Our target is a tyrosine-type recombinase/integrase from Flavobacteriaceae, a member of an enzyme family that cuts and rejoins DNA. The site is a mostly helical surface, where tryptophan and leucine side chains lie among charged residues.

Here is the target sequence: MKSVEIYKQKLTNKNYSKRTIETYVCYLEKFLQEIKKNPYHITTKEIENYLLNKNYSSISVQNQVIGSLKLFAKYILGKKEVHLNKIERPKREKKLPRIIDAELLAERISMVKNLKHKAILTLGLSCGLRISEVINLKWLDLDKKRNVLNVINGKGKKDRITFLNNNLIELLTEYWLEYRSEEYVFNGQFKNQYSATSIQRLVKKYIHPTASFHLLRHSFATYALDNGTGIGALADIMGHNSIKTTEIYYHTSLKAVQNLKQVI

And here is our starting binder, a nanobody: QVQLQESGGGLVQPGGSLRLSCAASGFTSSGYSLYWVRQAPEKGLEWVSTISNDGSETHYKDSVKGRFTVSRDNAKNTLYLQMNSLKPEDAAQYYCAAINTENRFMDEYRGQGTQVTVSS

This is the structural model for those sequences.
């Protein structure tokens, strides 16, 4: 374990806390025991494969293991940075619900009889709101004259706008005439706001048992790209901090491919 | 001053018909969307029907679709609700409401209502 002693000394000289050093050494020792190689002969690819294939108990543990082995590669192997973009996101493939076509979702939502439920689901599909933004939506955020929905976010997030179409204006008016909520558009039975748990139940009830509200927002983004919305504009409408978050939809945009203009 | 007055309520047997009227004054009705809402005893308000400011679009709650017809006569500033095939669950106080088409969802004018009773 001569390499572990050198690693520990390097972290000590860099003023890492005793707790961090103990944690990082623990994960390094587990890695070395599993790989069963001379530590100085381990390749960056072997580190990447180990990180990719390891099962993590939490995101915090994942980040600690990645941090530990990144420093091992840097200080003991003298290698360039391990390519963490591919590894940081070892998602198990989440099985997307089979109902991702926005037009099929719109048809299913059109059959919803409860005005509150229909309005909530329509906001997700047609405006691309996050579940928290629906919960916090106020009547003052809706501008019927300009066809604008203002998405007001708290500290650390920028406010943005999305389109408030005439069909949604009508639906929200019919909803208000029945429910008479005051400040927040969607009230609870004994509270001034609806809950995230209730919204997720609506999605499972009306759309699919494995679906979440994010399915509606995902379908909104895909539909917008397929119908010519630029990825930069869509990122602004969705409130993404990075265009990379929006880029996950780019590979499913058949209409972007079909609309490619070619000089020949 | 905007005023709305409903009339035409009364007692009817199940399967019967009534025609409700709502007389509007104090504004041009073309600048407002007009609504029928109802309230049964010990229940909340229920939206029933919508007609656009020019009369070109109508919407109905599913429970009344095919049985009720909303219309408006802008020359007379009058809103109508033709109610056919009435059921006991249609018994309620019926109100007409007007909402300005421009800004506020909560900027409503509403009448005193007219009672519809359905009994066998």
């Amino acid at each position: 374990m001569k390499s572990v002693e050198i690693y520990k000394q390097k972290l000590t000289n860099k003023n890492y806390s005793k707790r961090t050093i103990e944690t990082y050494v623990c994960y390094l020792e587990k890695f070395l025991q599993e790989i069963k190689k001379n530590p100085y002969h381990i390749t960056t690819k072997e580190i990447e494969n180990y990180l990719l294939n390891k099962n993590y108990s939490s995101i915090s543990v994942q980040n600690q293991v990645i941090g530990s082995l990144k420093l091992f590669a840097k200080y003991i192997l003298g290698k360039k940075e391990v390519h963490l973009n591919k590894i940081e996101r070892p998602k198990r493939e989440k099985k997307l619900p089979r109902i991702i076509d926005a037009e099929l979702l719109a048809e299913r939502i059109s059959m919803v009889k409860n005005l509150k439920h229909k309005a909530i689901l329509t906001l997700g599909l047609s405006c691309g709101l996050r579940i928290s933004e629906v919960i916090n939506l106020k009547w003052l955020d809706l501008d019927k004259k300009r066809n604008v929905l203002n998405v007001i976010n708290g500290k650390g997030k920028k406010d943005r706008i999305t389109f408030l179409n005439n069909n949604l204006i009508e639906l929200l008016t019919e909803y208000w005439l029945e429910y008479r909520s005051e400040e927040y558009v969607f009230n609870g039975q004994f509270k001034n706001q609806y809950s995230a748990t209730s919204i997720q139940r609506l999605v499972k009830k009306y759309i699919h048992p494995t679906a979440s509200f994010h399915l509606l927002r995902h379908s909104f983004a895909t539909y917008a790209l397929d119908n010519g919305t630029g990825i930069g504009a869509l990122a602004d409408i969705m409130g993404h901090n990075s265009i990379k978050t929006t880029e996950i939809y780019y590979h499913t945009s058949l209409k972007a491919v079909q609309n490619l203009k070619q000089v020949i | 001053q905007v005023q709305l007055q409903e009339s035409g309520g009364g007692l009817v047997q199940p399967g019967g018909s009534l025609r409700l009227s709502c007389a509007a004054s104090g504004f041009t009705s073309s600048g407002y969307s007009l609504y029928w809402v109802r309230q049964a005893p010990e229940k909340g308000l229920e939206w029933v029907s919508t007609i656009s400011n020019d009369g070109s679009e109508t919407h109905y709650k599913d429970s009344v679709k095919g049985r009720f017809t909303v219309s408006r006569d802008n020359a007379k500033n009058t809103l109508y609700l033709q109610m056919n095939s009435l059921k006991p669950e249609d018994a309620a106080q019926y109100y007409c409401a007007a909402i300005n088409t421009e800004n506020r969802f909560m900027d409503e004018y509403r009448g005193q209502g007219t009672q519809v009773t359905v009994s066998s």

Every structure here is a computer model, and every effect on binding is predicted from those models rather than measured. Residues are numbered sequentially along each chain, without an antibody scheme.

At the start, the binder's third loop, CDR3, lies against the target's Trp139, Lys144 and Trp176. CDR1 meets target Thr173 and Leu177, CDR2 faces Glu170 and Glu174, and the framework reaches Glu178 and Arg180. We compare each variant with the best design so far, which I'll call the baseline.

The first trial swaps Ser29 to Phe in CDR1. Carrying it, the binder is predicted to interact far more strongly with the target, and this becomes our baseline. Neither side chain makes a steady contact with the target. Elsewhere, framework Trp47 gains a backbone hydrogen bond to target Glu178. Perhaps the ring changes how the binder sits, but the local contacts don't explain the gain.

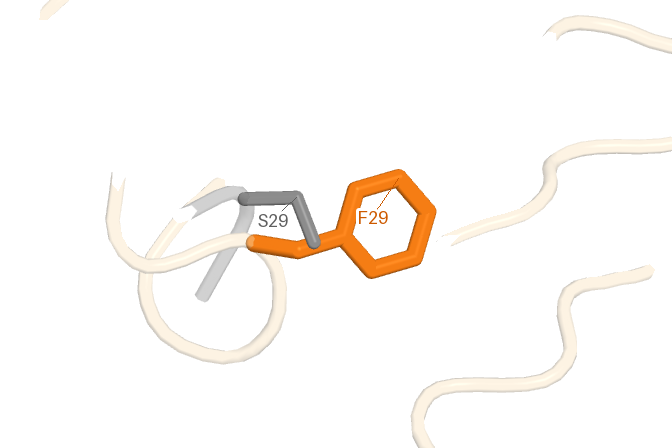
Ser29 to Phe, old side chain gray and new one orange, with no target residues, otherwise blue, near enough to draw. Only one of the repeated predictions is pictured each time, with dashes for its possible hydrogen bonds; the text goes by what most predictions agree on, which may be fewer bonds.

Next is the variant with Thr50 to Met in CDR2 and Met106 to Gly in CDR3: one to drop, as it is predicted to bind far worse. Thr50 rests against target Glu170 and hydrogen-bonds to Glu174, while Met106 lies on target Trp139 and Trp176. The variant cannot be placed reliably. Losing either the hydroxyl or the side chain on those rings could be responsible.

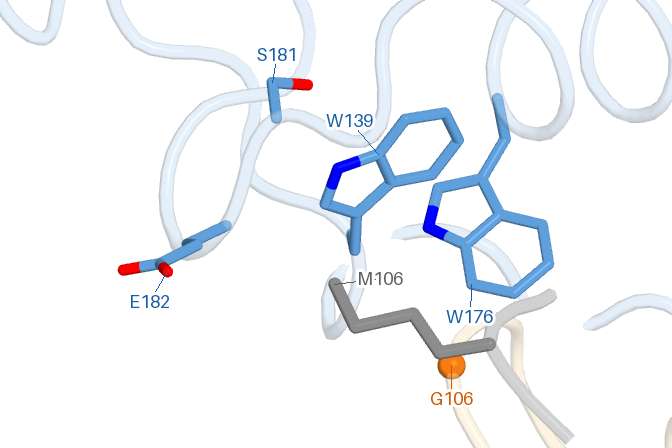
Met106 to Gly, with target Trp139, Trp176 and Glu182.

Now the binder is altered by Met106 to Arg and Glu108 to Phe, both in CDR3. Its predicted grip loosens greatly, so the baseline stays. Arg106 keeps target Trp139 and hydrogen-bonds to the backbone of Glu182, but leaves Trp176. Phe108 touches target Trp176 and Arg180, without the salt bridge that glutamate makes to that arginine. I suspect the lost charge pair, though we can't separate the swaps.

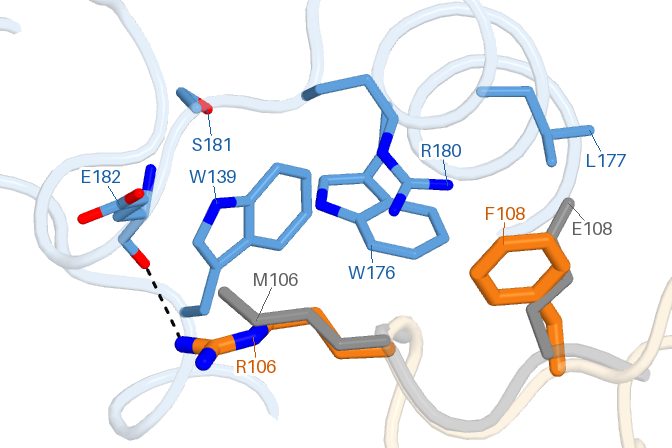
Met106 to Arg and Glu108 to Phe, with target Trp139, Trp176, Arg180 and Glu182.

If I had to sum up the prediction for Phe105 to Trp in a word, it'd be neutral. In the baseline, this CDR3 phenylalanine only grazes target Trp139 and Lys144. The larger ring settles against both, and against Leu142 and Leu172 as well. So more contact need not mean a better design, and we stay with Phe105.

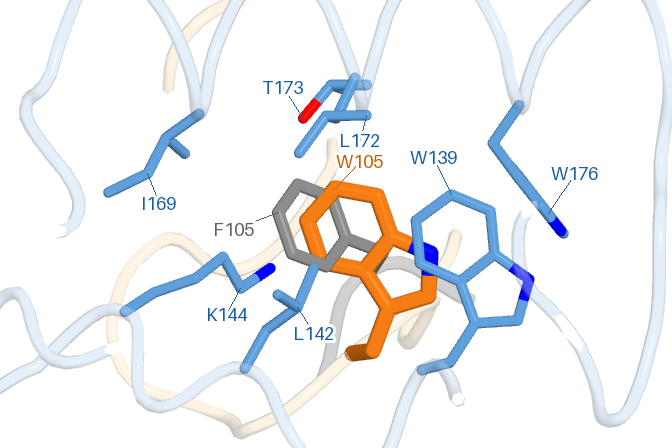
Phe105 to Trp, with target Trp139, Leu142, Lys144 and Leu172.

What is the effect of Ile99 to Leu with Met106 to Val? Predicted engagement is sharply reduced, and we keep neither. In the baseline's CDR3, Ile99 sits against target Thr173 and Trp176, and Met106 spans the target's tryptophans. The variant finds no dependable pose. Both swaps are still hydrophobic, which suggests that shape matters too.

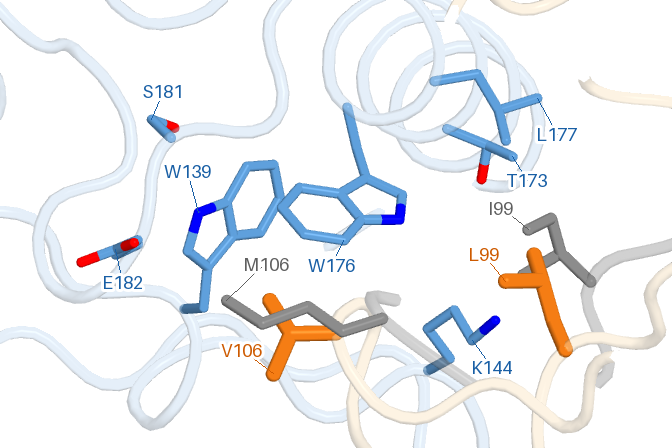
Ile99 to Leu and Met106 to Val, with target Trp139, Thr173 and Trp176.

With Phe105 to Ile and Glu108 to Phe, the modelled interaction suffers badly, and the baseline stands. Phe105 has only light contacts to lose, whereas Glu108 leans on target Trp176 and pairs with Arg180. That points toward position 108 again, but with paired swaps and an uncertain structure it remains an inference.

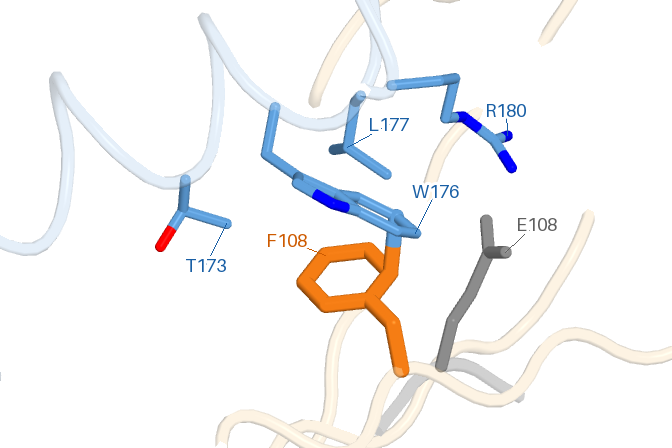
Glu108 to Phe, with target Trp176, Leu177 and Arg180.

Carrying His59 to Tyr in CDR2, the binder forms a far weaker predicted interaction, so histidine stays. His59 hydrogen-bonds to target Glu174. Tyrosine rests against Glu170 instead, and binder Ile99 loses touch with target Thr173. The longer side chain may be unable to place its polar group usefully on this acidic patch.

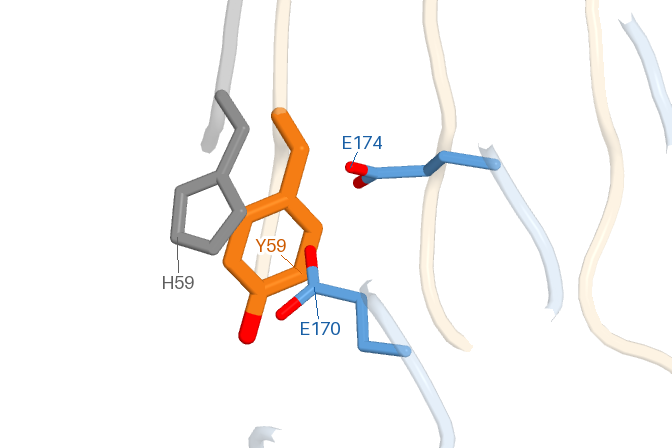
His59 to Tyr, with target Glu170 and Glu174.

The variant with Thr50 to Asn and Met106 to Leu is one to drop, with far worse computed binding and no trustworthy pose. Asparagine might not reproduce threonine's hydrogen bond to target Glu174, and branched leucine might fit target Trp139 and Trp176 less well than flexible methionine. Either could be the cause.

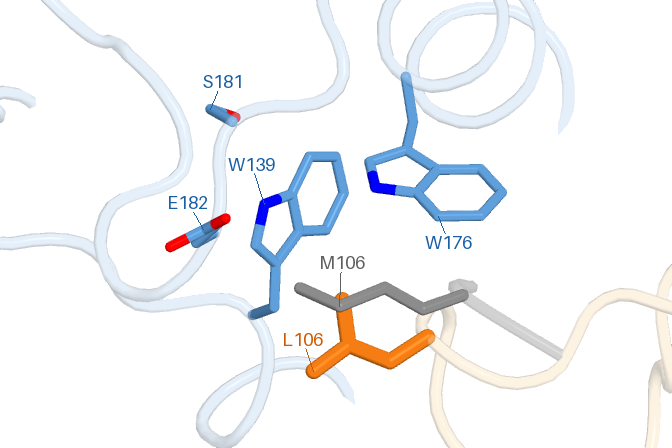
Met106 to Leu, with target Trp139 and Trp176.

In the next trial, the binder is altered by Ile99 to Gln. Its modelled grip is much looser, and we set it aside. We have put a polar amide where a hydrocarbon meets target Thr173 and Trp176, and the binder no longer has a well-defined placement. Polarity or shape could account for that.

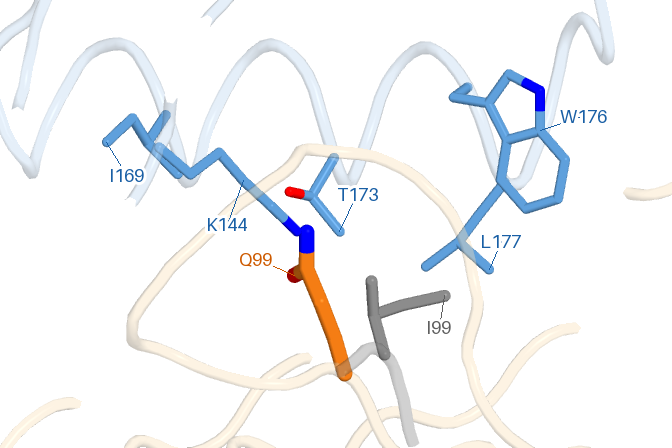
Ile99 to Gln, laid onto the earlier design's pose, with target Thr173, Trp176 and Leu177.

My word for Asn100 to Gln with Glu108 to Asp, both in CDR3, would be worse, by a wide predicted margin, so neither goes forward. Asn100 has a backbone hydrogen bond to target Lys144, which glutamine could in principle keep. Aspartate retains the charge but is shorter, and may struggle to reach target Arg180. There is no reliable structure to check that against.

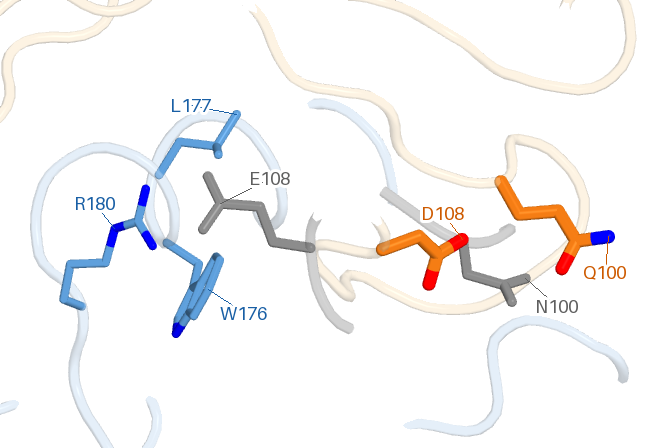
Asn100 to Gln and Glu108 to Asp, laid onto the earlier design's pose, with target Trp176, Leu177 and Arg180.

For Asn100 to Glu, predicted engagement is comparable to the baseline, which we retain. The backbone hydrogen bond to target Lys144 survives, and framework Asp62 gains a salt bridge with target Lys113, to no net advantage. Position 100 seems to allow some latitude, plausibly because its contact involves the backbone.

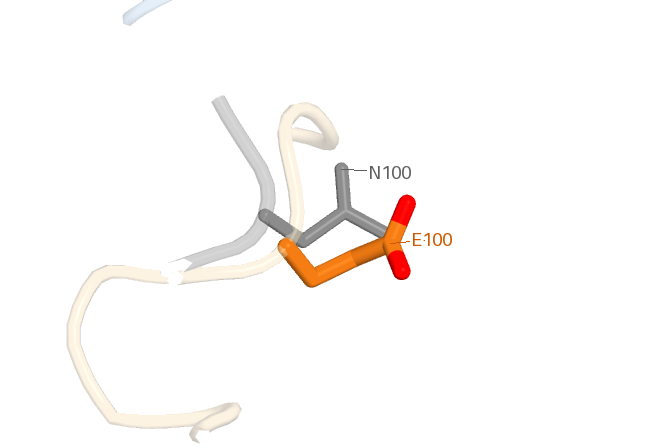
Asn100 to Glu, with no target residue near enough to draw.

With Tyr35 to His in CDR1 and Glu108 to Arg, the predicted interaction suffers heavily, and we discard the pair. Tyr35 covers target Thr173 and Leu177, which a smaller, more polar ring may do less well. Arg108 would bring a positive charge toward target Arg180. Repulsion is plausible, though the variant's pose is unresolved.

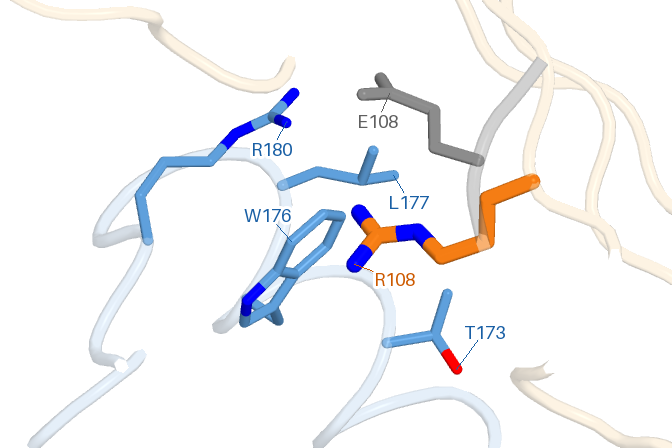
Glu108 to Arg, laid onto the earlier design's pose, with target Trp176 and Arg180.

Carrying Met106 to Thr and Glu108 to Arg, the binder is expected to hold the target far more weakly, so the baseline is unchanged. No convincing pose emerges. The same charge reversal now accompanies a shorter side chain facing target Trp139 and Trp176, and we can't apportion the loss.

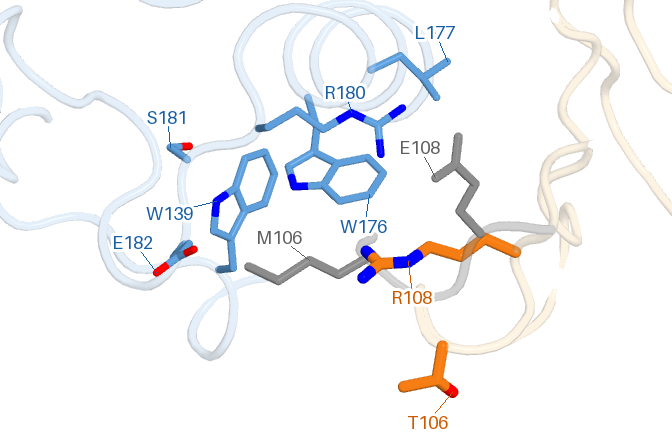
Met106 to Thr and Glu108 to Arg, laid onto the earlier design's pose, with target Trp139, Trp176 and Arg180.

Now the Ile99 to Leu variant on its own: drop it, since it is predicted to bind far worse. Merely moving a methyl branch leaves the binder without a settled position. I infer that isoleucine's particular shape matters, either against target Thr173 and Trp176 or in supporting CDR3. That would fit the glutamine result too.

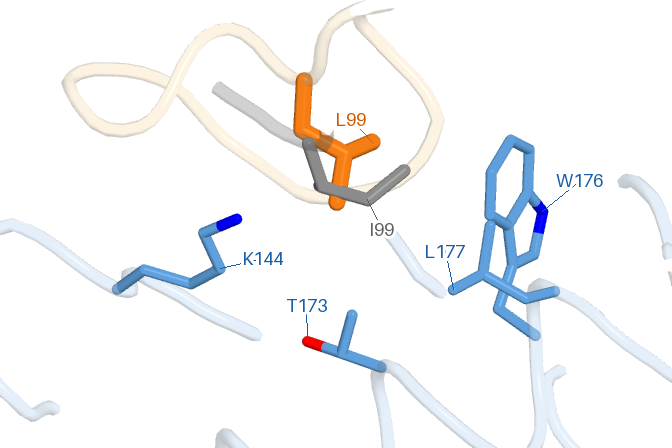
Ile99 to Leu, with target Thr173, Trp176 and Leu177.

The binder is next altered by Thr50 to Ala and Ile99 to Leu. Its computed grip slackens greatly, and we take neither swap. Alanine lacks the hydroxyl that bonds to target Glu174, and the pose is again uncertain. But leucine at 99 causes a large loss alone, so we learn little about position 50.

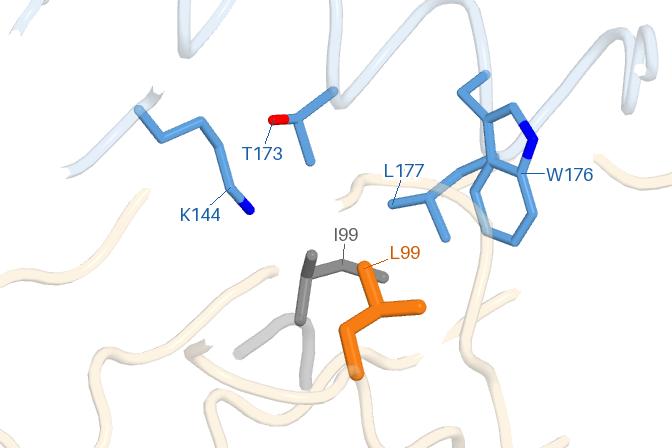
Ile99 to Leu, with target Lys144, Thr173 and Trp176.

If I had to sum up Asn103 to Gly with Phe105 to Pro, the prediction would be better, and both CDR3 swaps enter the baseline. Asn103's backbone hydrogen bond to target Lys144 gives way to a glancing contact, while Pro105 sits against target Trp139, which phenylalanine only brushes. These contacts hardly explain the gain. Glycine frees the backbone and proline restricts it, so together they may favor a suitable turn.

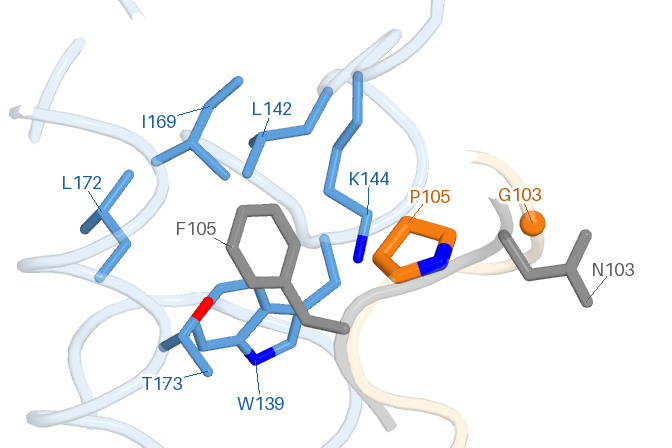
Asn103 to Gly and Phe105 to Pro, with target Trp139, Leu142 and Lys144.

With Pro105 to Trp and Met106 to Lys, the predicted interaction benefits, and we keep both. Where proline meets only target Trp139, tryptophan also reaches Leu142, Lys144, Thr173 and Trp176, and hydrogen-bonds to Thr173. Lys106 stays on target Trp176, giving up methionine's contacts with Trp139 and Thr173.

The rest of the interface shifts too. Framework Leu45 and Trp47 leave target Arg180 and Leu115, respectively, and lie against Glu178, while binder Thr50 replaces Tyr35 in hydrogen-bonding to target Glu170. It is tempting to credit the tryptophan, but it was neutral earlier, so any benefit may depend on Gly103 or Lys106.

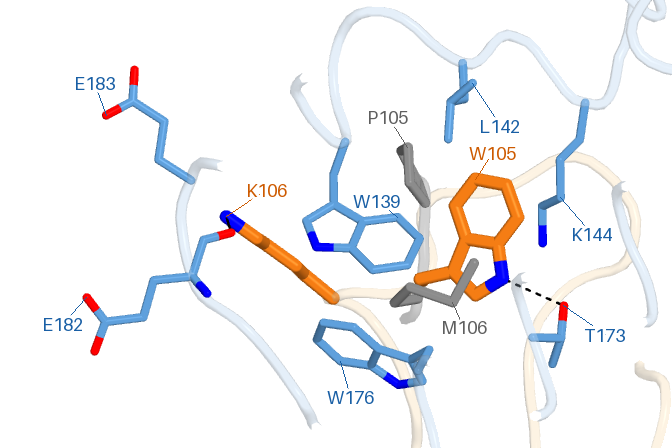
Pro105 to Trp and Met106 to Lys, with target Trp139, Leu142, Lys144, Thr173 and Trp176.

That gives us the best design of the series, predicted to bind far better than the start. Its net changes are Ser29 to Phe, Asn103 to Gly, Phe105 to Trp and Met106 to Lys.

Here is its sequence: QVQLQESGGGLVQPGGSLRLSCAASGFTFSGYSLYWVRQAPEKGLEWVSTISNDGSETHYKDSVKGRFTVSRDNAKNTLYLQMNSLKPEDAAQYYCAAINTEGRWKDEYRGQGTQVTVSS

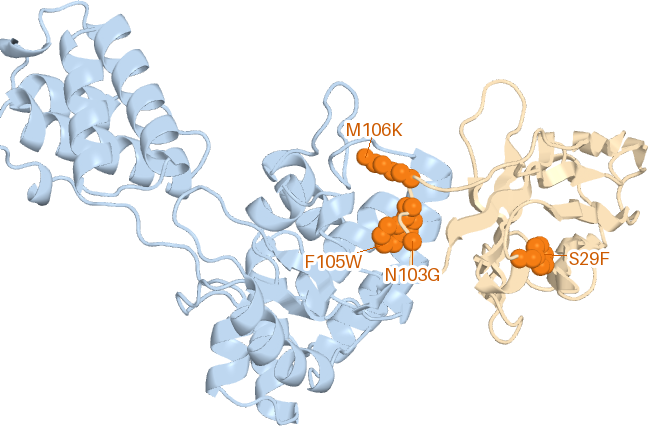
The whole final complex, target pale blue and binder pale orange, with side chains that differ from the start as orange spheres.

So what does this target want? The predictions favor a large aromatic at binder position 105, against target Trp139, Leu142 and Trp176, when accompanied by glycine at 103 and lysine's long chain at 106. They favor glutamate at 108, paired with target Arg180, and backbone hydrogen bonds between CDR3 and target Lys144. Binder Tyr35 and Val37 cover target Leu177, and polar Thr50 and His59 face target Glu170. In the framework, Trp47 lies along target Glu174 and Glu178, while Lys61 and Asp62 form salt bridges with target Glu178 and Lys113.

The predictions also favor binder Phe29 and Ile99, although neither makes a steady target contact in the final model. They argue against leucine or glutamine at 99 and tyrosine at 59. Replacing Thr50 or Glu108, or shortening the side chain at 106, also looks risky, though those swaps were only ever tried alongside others.